Interviewer: The target is a bacterial secretion system C-terminal sorting domain-containing protein, with this sequence: MYQNYPNPFNPSTTLRYSIPKESVVKLKIYNLLGKEVASLVNNSQPAGVYKYSFDGSNLSSGIYFIYLQAGDFVQTRKMTLLK

The starting antibody Fv, numbered sequentially along each chain, is: VH: QVQLQQSDAELVKPGASVKISCKASGYDSTFSEIHWVKQKPEQGLEWIGYIDIDDGSTKYNEKFKGKATLTADKSSSTAYMQLNSLTSEDSAVYFCKMALGFYWGQGTTLTVSS VL: DIVMTQSQKFMSTSLGNRVSVTCKASQNVDDEVAWFQQKPGQSPKTLIYSASDRYSGVPDRFTGSGSGTDFTLTINNVQSEDLAEYFCQQELLRPFTFGGGTKLEIK

Predicted starting complex, target first:
């Protein structure tokens, strides 16, 4: 999973990742307290590169976590919302 | 503001089952993964598995398949772990934690004694 | 399963010193390593995520470093409240696995 762009963002950013083989994918956004604030993907995805726009308009400025699960693999990245 | 409150310590006999609860408070109605971790006295930590409270999906460490069953009640933001066919090897402190975050539950001590 | 090895089980130091706790993964885990502190009689607290990022409220004397297979938690200017056991964990590949822990004693 790549760093989101732009970062810091206001209010929108692009999330990008690649899936090397077909997997059940979950893509979630958590706040600093570990509370889920969005669920962007929850389905099987074939091998490929994926991009999603994330809109933070209804969220407070701060640190958020991008949480990607693809099968048994998990990746986490930090992003910063600055309004 | 998110707190994980676990159920009280349990003392049980071999062969019994127990159900440990983990209640999340401070949620506004969002979804969370709750992970479970075992800590034996004077030993390290072992990841048991997780449950997604929203859709009920689970993943288990193969070592704990058949031993642990993870369930959740979405309306009360409570995750449960049932441990079956208890032996002395199951005596441990069991923690719940969120997938990401600073906070762990306070732990539930399970003692299995003859 | 990915094995996380903390080669030092016990460490002793004095107030104000610098100590480093090491953790080695049996295979590449990128930067998906967390560090936990567990004080006697308490539940763990997460200090570091993604190898080097501190949670808010964690003192800046705690620093994480490393990537791939070799990871270090460094405690600068050790304080009396740092008496604890420290664990690493890989969070790249399920099942997630923990190091065996390093107990820090402060003289």
């Amino acid at each position: 999973m790549y760093q989101n762009y732009p970062n810091p963002f206001n209010p929108s950013t692009t999330l990008r990742y690649s899936i090397p083989k077909e997997s059940v994918v979950k893509l979630k956004i958590y706040n600093l307290l570990g509370k889920e604030v969005a669920s962007l993907v929850n389905n099987s995805q074939p091998a490929g590169v994926y991009k999603y726009s994330f809109d933070g308009s209804n969220l407070s400025s701060g640190i958020y976590f991008i949480y990607l699960q693809a099968g048994d693999f998990v990746q986490t990245r930090k992003m910063t919302l600055l309004k | 503001q998110v707190q994980l409150q676990q159920s009280d310590a349990e003392l049980v006999k071999p062969g019994a089952s127990v159900k440990i609860s983990c209640k999340a408070s401070g949620y506004d109605s969002t979804f969370s993964e709750i992970h479970w971790v075992k800590q034996k006295p004077e030993q390290g930590l072992e990841w048991i598995g997780y449950i997604d409270i929203d859709d009920g999906s689970t993943k288990y460490n193969e070592k704990f398949k058949g031993k642990a069953t993870l369930t959740a009640d979405k309306s009360s933001s409570t995750a449960y772990m049932q441990l079956n066919s208890l032996t002395s090897e199951d005596s441990a402190v069991y923690f719940c934690k969120m997938a990401l975050g600073f906070y762990w539950g306070q732990g539930t001590t399970l003692t299995v004694s003859s | 399963d990915i094995v996380m090895t903390q080669s030092q089980k016990f460490m002793s130091t004095s107030l104000g010193n610098r100590v480093s706790v090491t953790c080695k993964a049996s295979q590449n885990v990128d930067d998906e390593v967390a560090w936990f502190q567990q004080k006697p009689g308490q539940s763990p607290k997460t200090l570091i995520y993604s190898a080097s990022d501190r949670y808010s409220g964690v003192p800046d004397r705690f620093t994480g470093s490393g990537s791939g297979t070799d990871f270090t938690l460094t405690i600068n200017n050790v304080q009396s409240e740092d008496l604890a056991e420290y664990f690493c964990q890989q969070e790249l590949l399920r099942p997630f696995t923990f190091g065996g822990g390093t107990k820090l004693e402060i003289k």

Designer: All structures and mutation effects here are computed predictions, not measurements.

Interviewer: Do VH S57E and VL S50K render the binder less effective at binding?

Designer: Yes, it is predicted to be less effective, so both are dropped. In CDR-H2, VH E57 turns a hydrogen bond with target K26 into a salt bridge. In CDR-L2, VL K50 reaches the backbone of target T76, which serine only grazed, but brings positive charge near target R77. That repulsion may outweigh the gains.

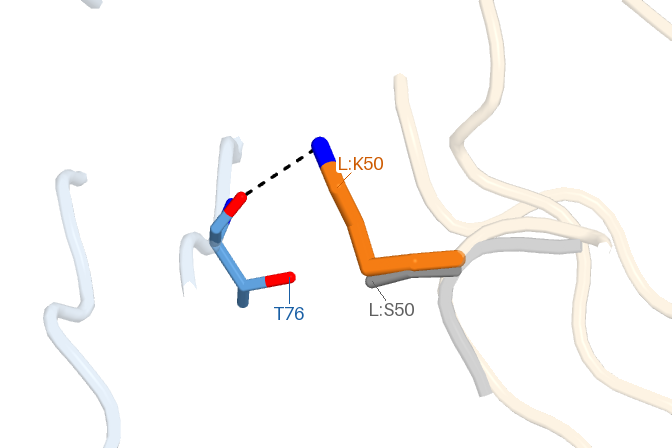
VL S50K near target T76, with the old side chain gray, the new one orange and target residues blue. In every panel, a dashed line is a polar contact in that particular model; the text follows the consensus of the predictions, so the two can differ.

Interviewer: Tell me whether the VH G101P/VL E32Q variant gains or loses affinity.

Designer: It gains predicted affinity and becomes the running best. In CDR-H3, VH P101 rests against target L33, which glycine hardly reached, and proline may also stiffen the loop. In CDR-L1, VL Q32 still meets target Q75 and the T76 backbone but gives up the salt bridge to R77, so that bridge looks dispensable.

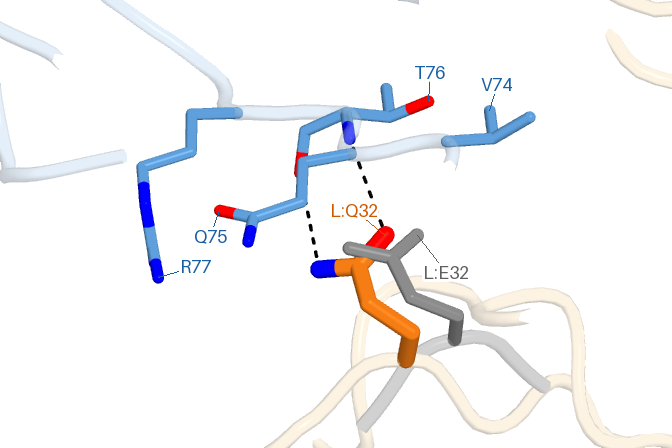
VL E32Q with target V74, Q75, T76 and R77.

Interviewer: Comment on whether VH S57G/VL L92Y favours or disfavours binding.

Designer: It favours binding in the model, and both mutations carry forward. VH position 57 has no lasting contact before or after. In CDR-L3, VL Y92 keeps leucine's backbone hydrogen bond to target V74 and its contact with F73, while VL D30 picks up target Q75 as position 92 leaves it. An aromatic ring may suit F73, though neither mutation is tested alone.

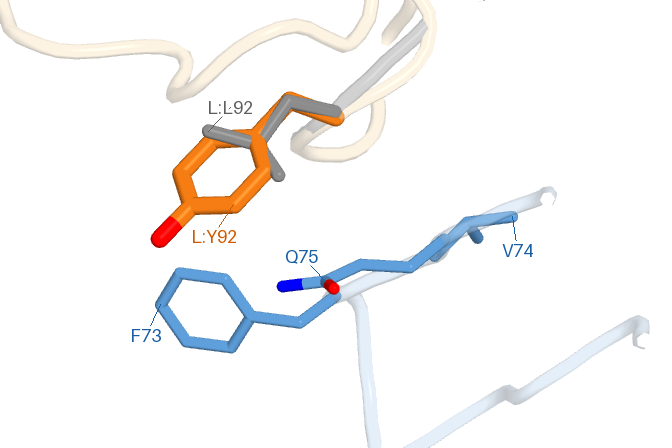
VL L92Y with target F73, V74 and Q75.

Interviewer: After VH Y27H and VL D53E/E91D/Y92W, does the binder attach better than before?

Designer: No, it is predicted to attach less well, and the running best stands. VL E53 keeps the salt bridge to target K78, VL D91 stays peripheral, and VL W92 adds contact with target Q75. However, VH H27 and P101 both lose target L33, and VH L100 loses target Y67. Weaker hydrophobic contact is a plausible cause.

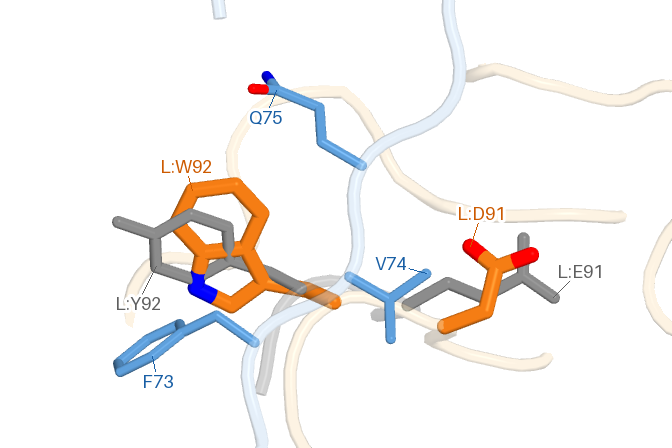
VL Y92W/E91D with target F73, V74 and Q75.

Interviewer: Choose one label for VH D54K/F102G with VL Y49F/E91Q: beneficial, detrimental or neutral.

Designer: Beneficial, by prediction, and all four join the running best. VH D54 sat near the like-charged target E36, and lysine turns that repulsion into a salt bridge. VH G102 gives up target F65, but VL Y55 now meets it, and framework residue VL F49 extends from F65 to target T76 and K78. VL Q91 still only brushes target V74. The charge reversal is an attractive explanation, but the credit is shared.

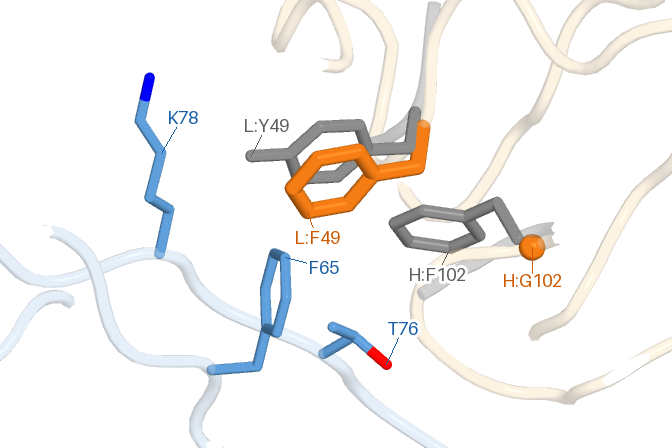
VL Y49F and VH F102G with target F65, T76 and K78.

Interviewer: Does VL Y55W/F96W make the binder less effective?

Designer: Yes, less effective in the model, so neither stays. VL W55 adds target L32 to its F65 contact, and VL W96 meets target V74 as phenylalanine did. Meanwhile VH L100 loses target Y67 and T76, and VH P101 loses target L33. The larger rings may displace CDR-H3.

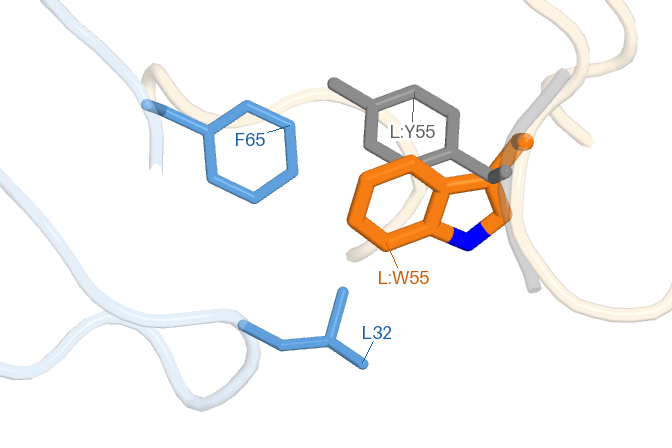
VL Y55W with target L32 and F65.

Interviewer: Does VH L100R/VL F49M gain or lose affinity?

Designer: It loses a great deal of predicted affinity and is discarded. VH R100 meets the same target residues as leucine, Y30, F65, Y67 and T76, but puts a charge on a largely aromatic patch, which probably fits it poorly. VL M49 also loses target K78, and VL Y55 comes off target F65.

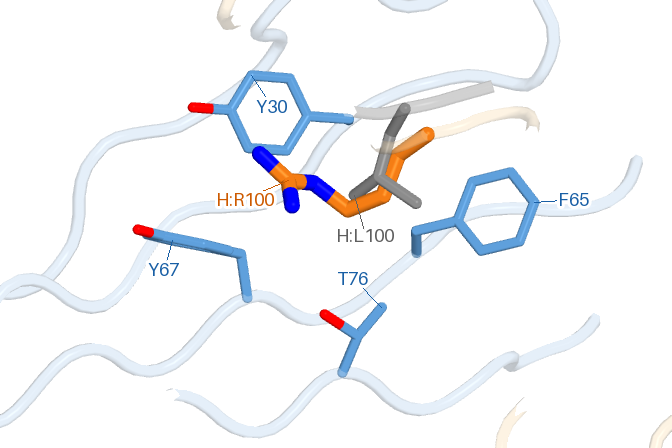
VH L100R with target Y30, F65, Y67 and T76.

Interviewer: Is binding favoured or disfavoured by VH Y27L/S32K with VL Y92F/L93M?

Designer: Strongly disfavoured, the model says, so the running best is unchanged. VL F92 and M93 preserve their predecessors' contacts along target D72 to V74. In CDR-H1, VH L27 scarcely reaches target L33, and VH K32 still bonds to the target G34 backbone but leaves Y30. VH K59 also loses its salt bridge to target D72. The visible damage lies in VH, though the VL mutations may contribute.

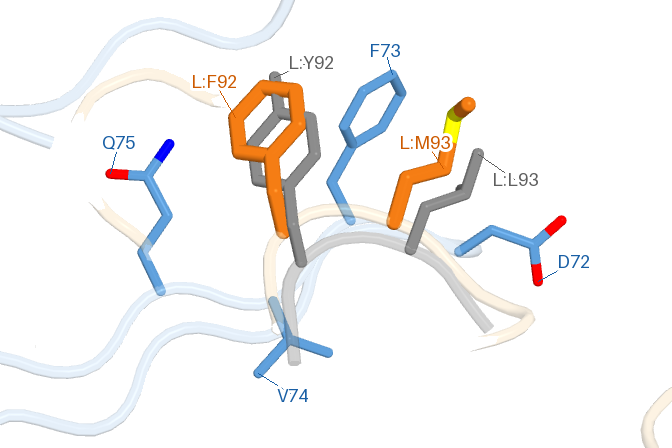
VL Y92F/L93M with target D72, F73, V74 and Q75.

Interviewer: With VH Y27S/S32N/L100A and VL R94S, does the binder attach better?

Designer: No, predicted attachment is far weaker, and none is kept. VH A100 retains only target Y30, leaving F65, Y67 and T76. VH S27 loses target L33, while VH N32 stays by target Y30 and G34. VL S94 holds target D72 but lacks arginine's hydrogen bonds to Q69 and the G71 backbone. The shorter side chains seem to leave gaps across the interface.

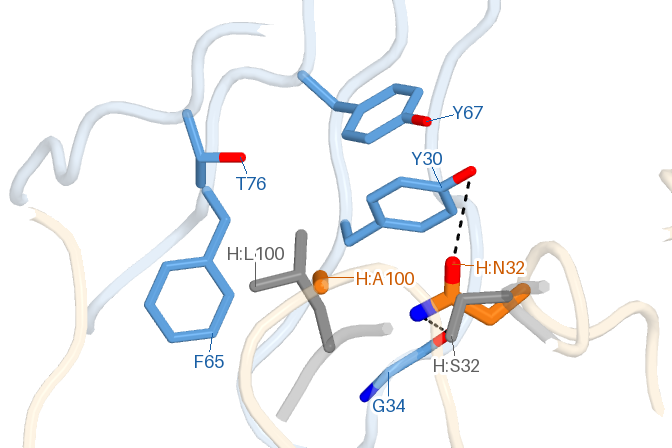
VH L100A/S32N with target Y30, G34, F65, Y67 and T76.

Interviewer: Is VH L100W/VL D31N beneficial, detrimental or neutral?

Designer: Detrimental in the prediction, so it is set aside. VH W100 covers the same patch as leucine, but VH Y27, S32 and E33 lose contacts with target L33, Y30 and Y67 respectively, perhaps because of its bulk. Neutral VL N31 loses the salt bridge to target R77, although VL D30 takes it over.

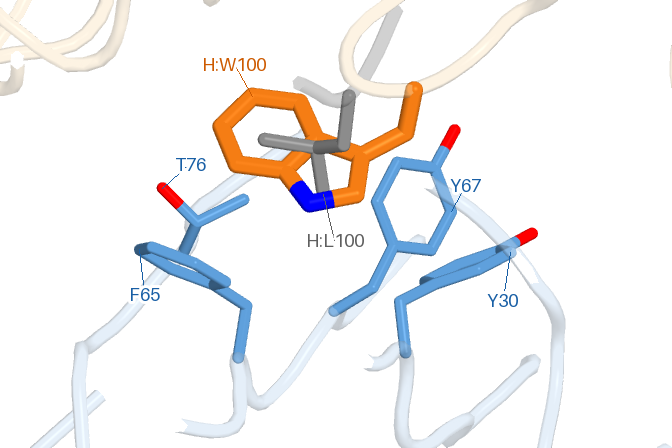
VH L100W with target Y30, F65, Y67 and T76.

Interviewer: Do VH D28Y/Y50I/D55N and VL R94V leave the binder less effective?

Designer: Yes, it is expected to bind less well, and the running best holds. The three VH positions make little contact before or after. VL V94 keeps the backbone hydrogen bond to target D72 but cannot replace arginine's bonds to Q69 and G71. VL F49 also loses target T76 and K78. New salt bridges from VH to target K26 and K28 apparently do not compensate.

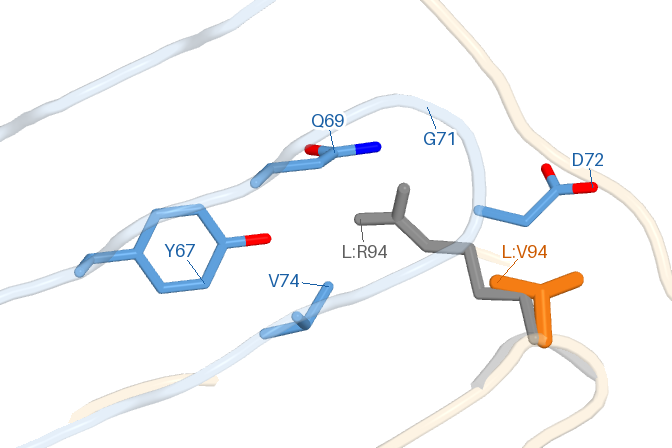
VL R94V with target Y67, Q69, G71, D72 and V74.

Interviewer: Tell me whether VH T30D/VL F96W gains or loses affinity.

Designer: It loses predicted affinity and is not adopted. VH D30, like threonine, only skims target G34, K35 and E36, and VL W96 still meets target V74. The contacts do not explain the loss. VL F96W has now been in two losing variants, though never alone.

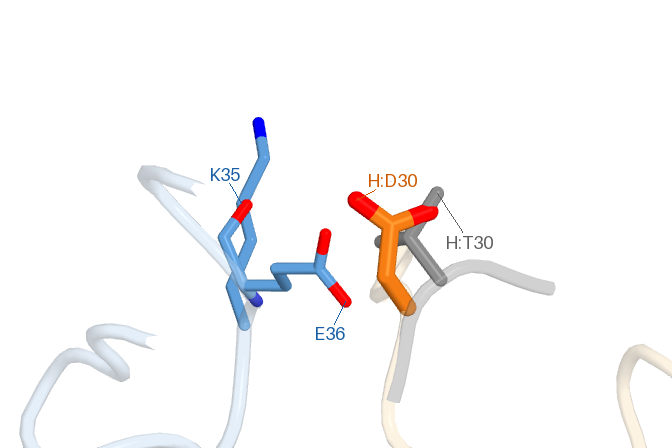
VH T30D with target K35 and E36.

Interviewer: Comment on whether VH T30Q/L100A with VL D31Q/F49V favours binding.

Designer: It heavily disfavours modelled binding, so all four are dropped. VH A100 all but leaves the aromatic patch, and VL V49 loses target F65, T76 and K78. VL Q31 forfeits the salt bridge to target R77, while VH Q30 stays marginal. Shrinking both hydrophobic residues around target F65 probably hollows out the centre of the interface.

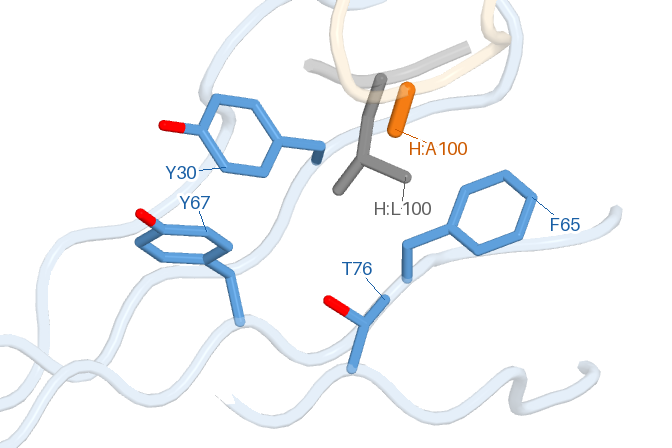
VH L100A with target Y30, F65, Y67 and T76.

Interviewer: After VH S32L and VL Q32E/Y55E/Y92L, is attachment any better?

Designer: No, it is predicted to be much poorer, and the running best remains. VH L32 loses target Y30 and the backbone hydrogen bond to G34, and VL E55 loses target F65. The two reversions restore earlier contacts, VL E32 with target R77 and VL L92 with target Q75. Regaining a salt bridge seems a poor trade for those losses.

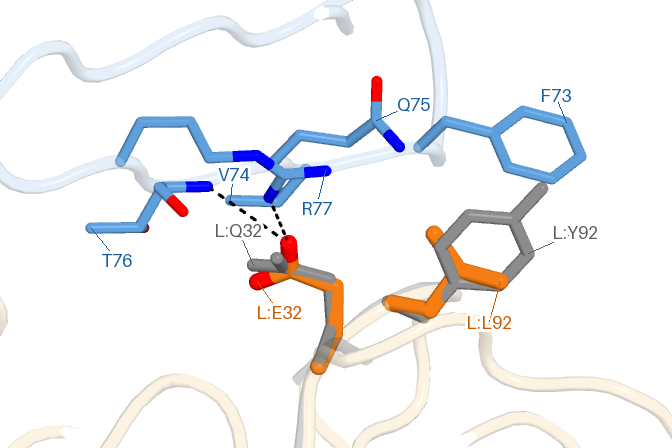
VL Y92L/Q32E with target F73, V74, Q75, T76 and R77.

Interviewer: Which label fits VH Y50F/VL S50K: beneficial, detrimental or neutral?

Designer: Detrimental, as computed, so neither is retained. VH position 50 only grazes target Q69 with either ring. VL S50 now hydrogen bonds to the target T76 backbone, and lysine trades that for a place against target R77. This like-charge pairing also appeared in the first trial, which strengthens the case for repulsion.

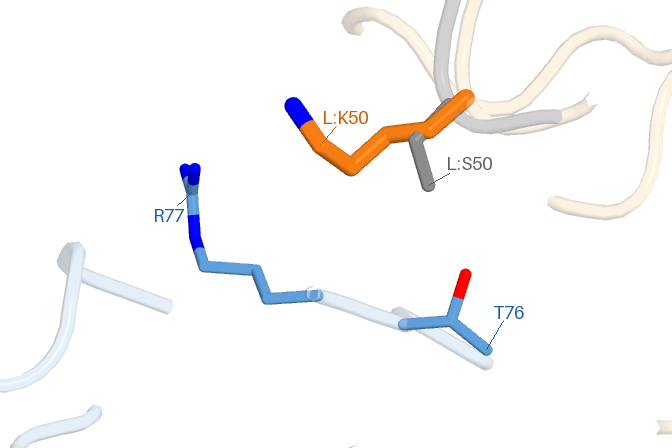
VL S50K with target T76 and R77.

Interviewer: Do VH S29F/S32Y and VL F49Y/Y92L render the binder less effective?

Designer: Yes, far less effective by prediction, and they are discarded. The antibody settles in a different pose, with VH Y32 at target P20, VL Y49 at target V49 and VL L92 just brushing target P46. VH position 29 remains out of contact. Tyrosine may be too large for the site VH S32 occupied, but the move cannot be pinned on one mutation.

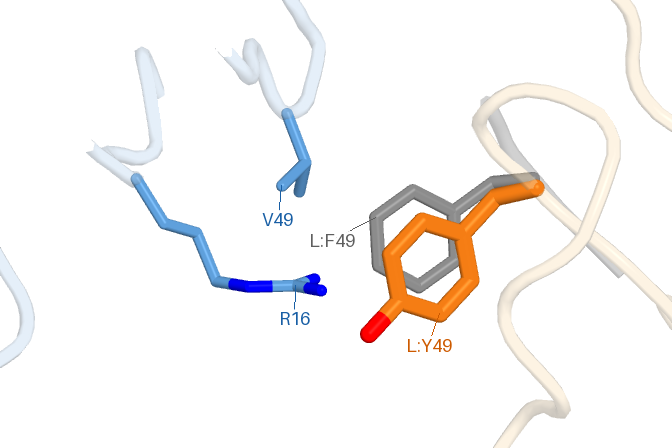
VL F49Y with target R16 and V49, the old binder laid onto the new pose.

Interviewer: Does VH L100M/VL R94P gain or lose affinity?

Designer: Predicted affinity falls sharply, and the pair is rejected. The model finds no reliable placement, so the new contacts are unknown. Proline lacks both a backbone NH and arginine's hydrogen-bonding side chain, which could undo the hold on target Q69, G71 and D72. Methionine may also fit the aromatic patch less well than leucine.

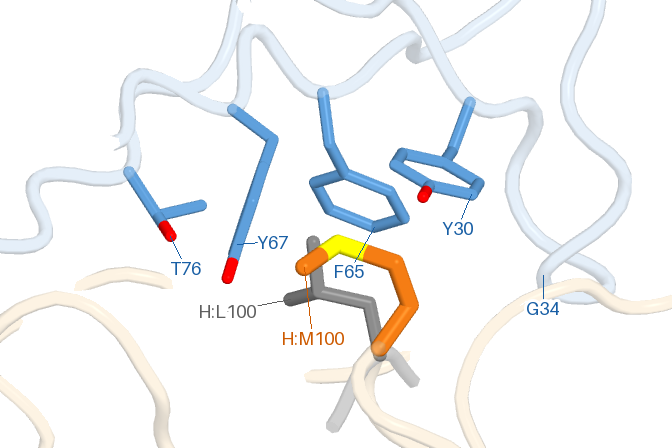
VH L100M with target Y30, G34, F65, Y67 and T76.

Interviewer: Which design is best overall?

Designer: The one from the fifth trial, with VH D54K/S57G/G101P/F102G and VL E32Q/Y49F/E91Q/L92Y. It is predicted to bind far better than the start, with a confidently modelled interface. Its sequence is: VH: QVQLQQSDAELVKPGASVKISCKASGYDSTFSEIHWVKQKPEQGLEWIGYIDIKDGGTKYNEKFKGKATLTADKSSSTAYMQLNSLTSEDSAVYFCKMALPGYWGQGTTLTVSS VL: DIVMTQSQKFMSTSLGNRVSVTCKASQNVDDQVAWFQQKPGQSPKTLIFSASDRYSGVPDRFTGSGSGTDFTLTINNVQSEDLAEYFCQQQYLRPFTFGGGTKLEIK

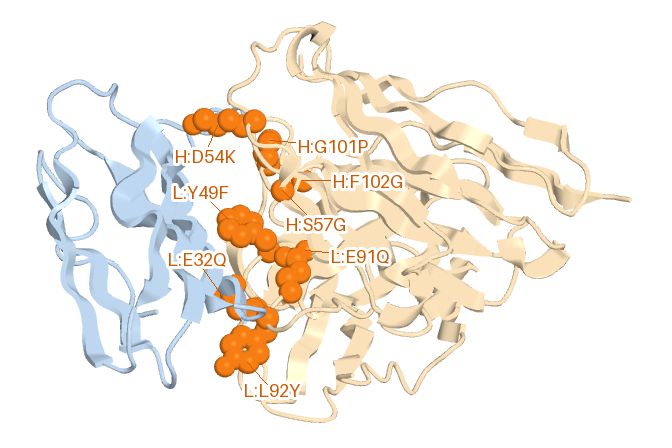
The final complex, with the target pale blue, the binder pale orange and side chains that differ from the start as orange spheres.

Interviewer: What does this target want from a binder?

Designer: The predictions favour a medium-sized hydrophobic residue, leucine at VH 100, against target Y30, F65, Y67 and T76. Around it they favour aromatic VL F49 and Y55 on target F65, VH Y27 and P101 on target L33, and a small serine at VH 32 beside target Y30 and G34. In CDR-L3, VL Y92 and R94 form backbone hydrogen bonds with target V74 and D72, while the tyrosine ring meets F73 and the arginine side chain reaches Q69 and G71.

At the rim they favour complementary charges: VH D52, K54 and K59 opposite target K28, E36 and D72, and VL D31 and D53 opposite target R77 and K78. They disfavour lysine at VL 50, replacing VH L100 or VL R94, enlarging VH S32, and tryptophan at the positions tried. Because mutations always came in groups, each preference is an inference.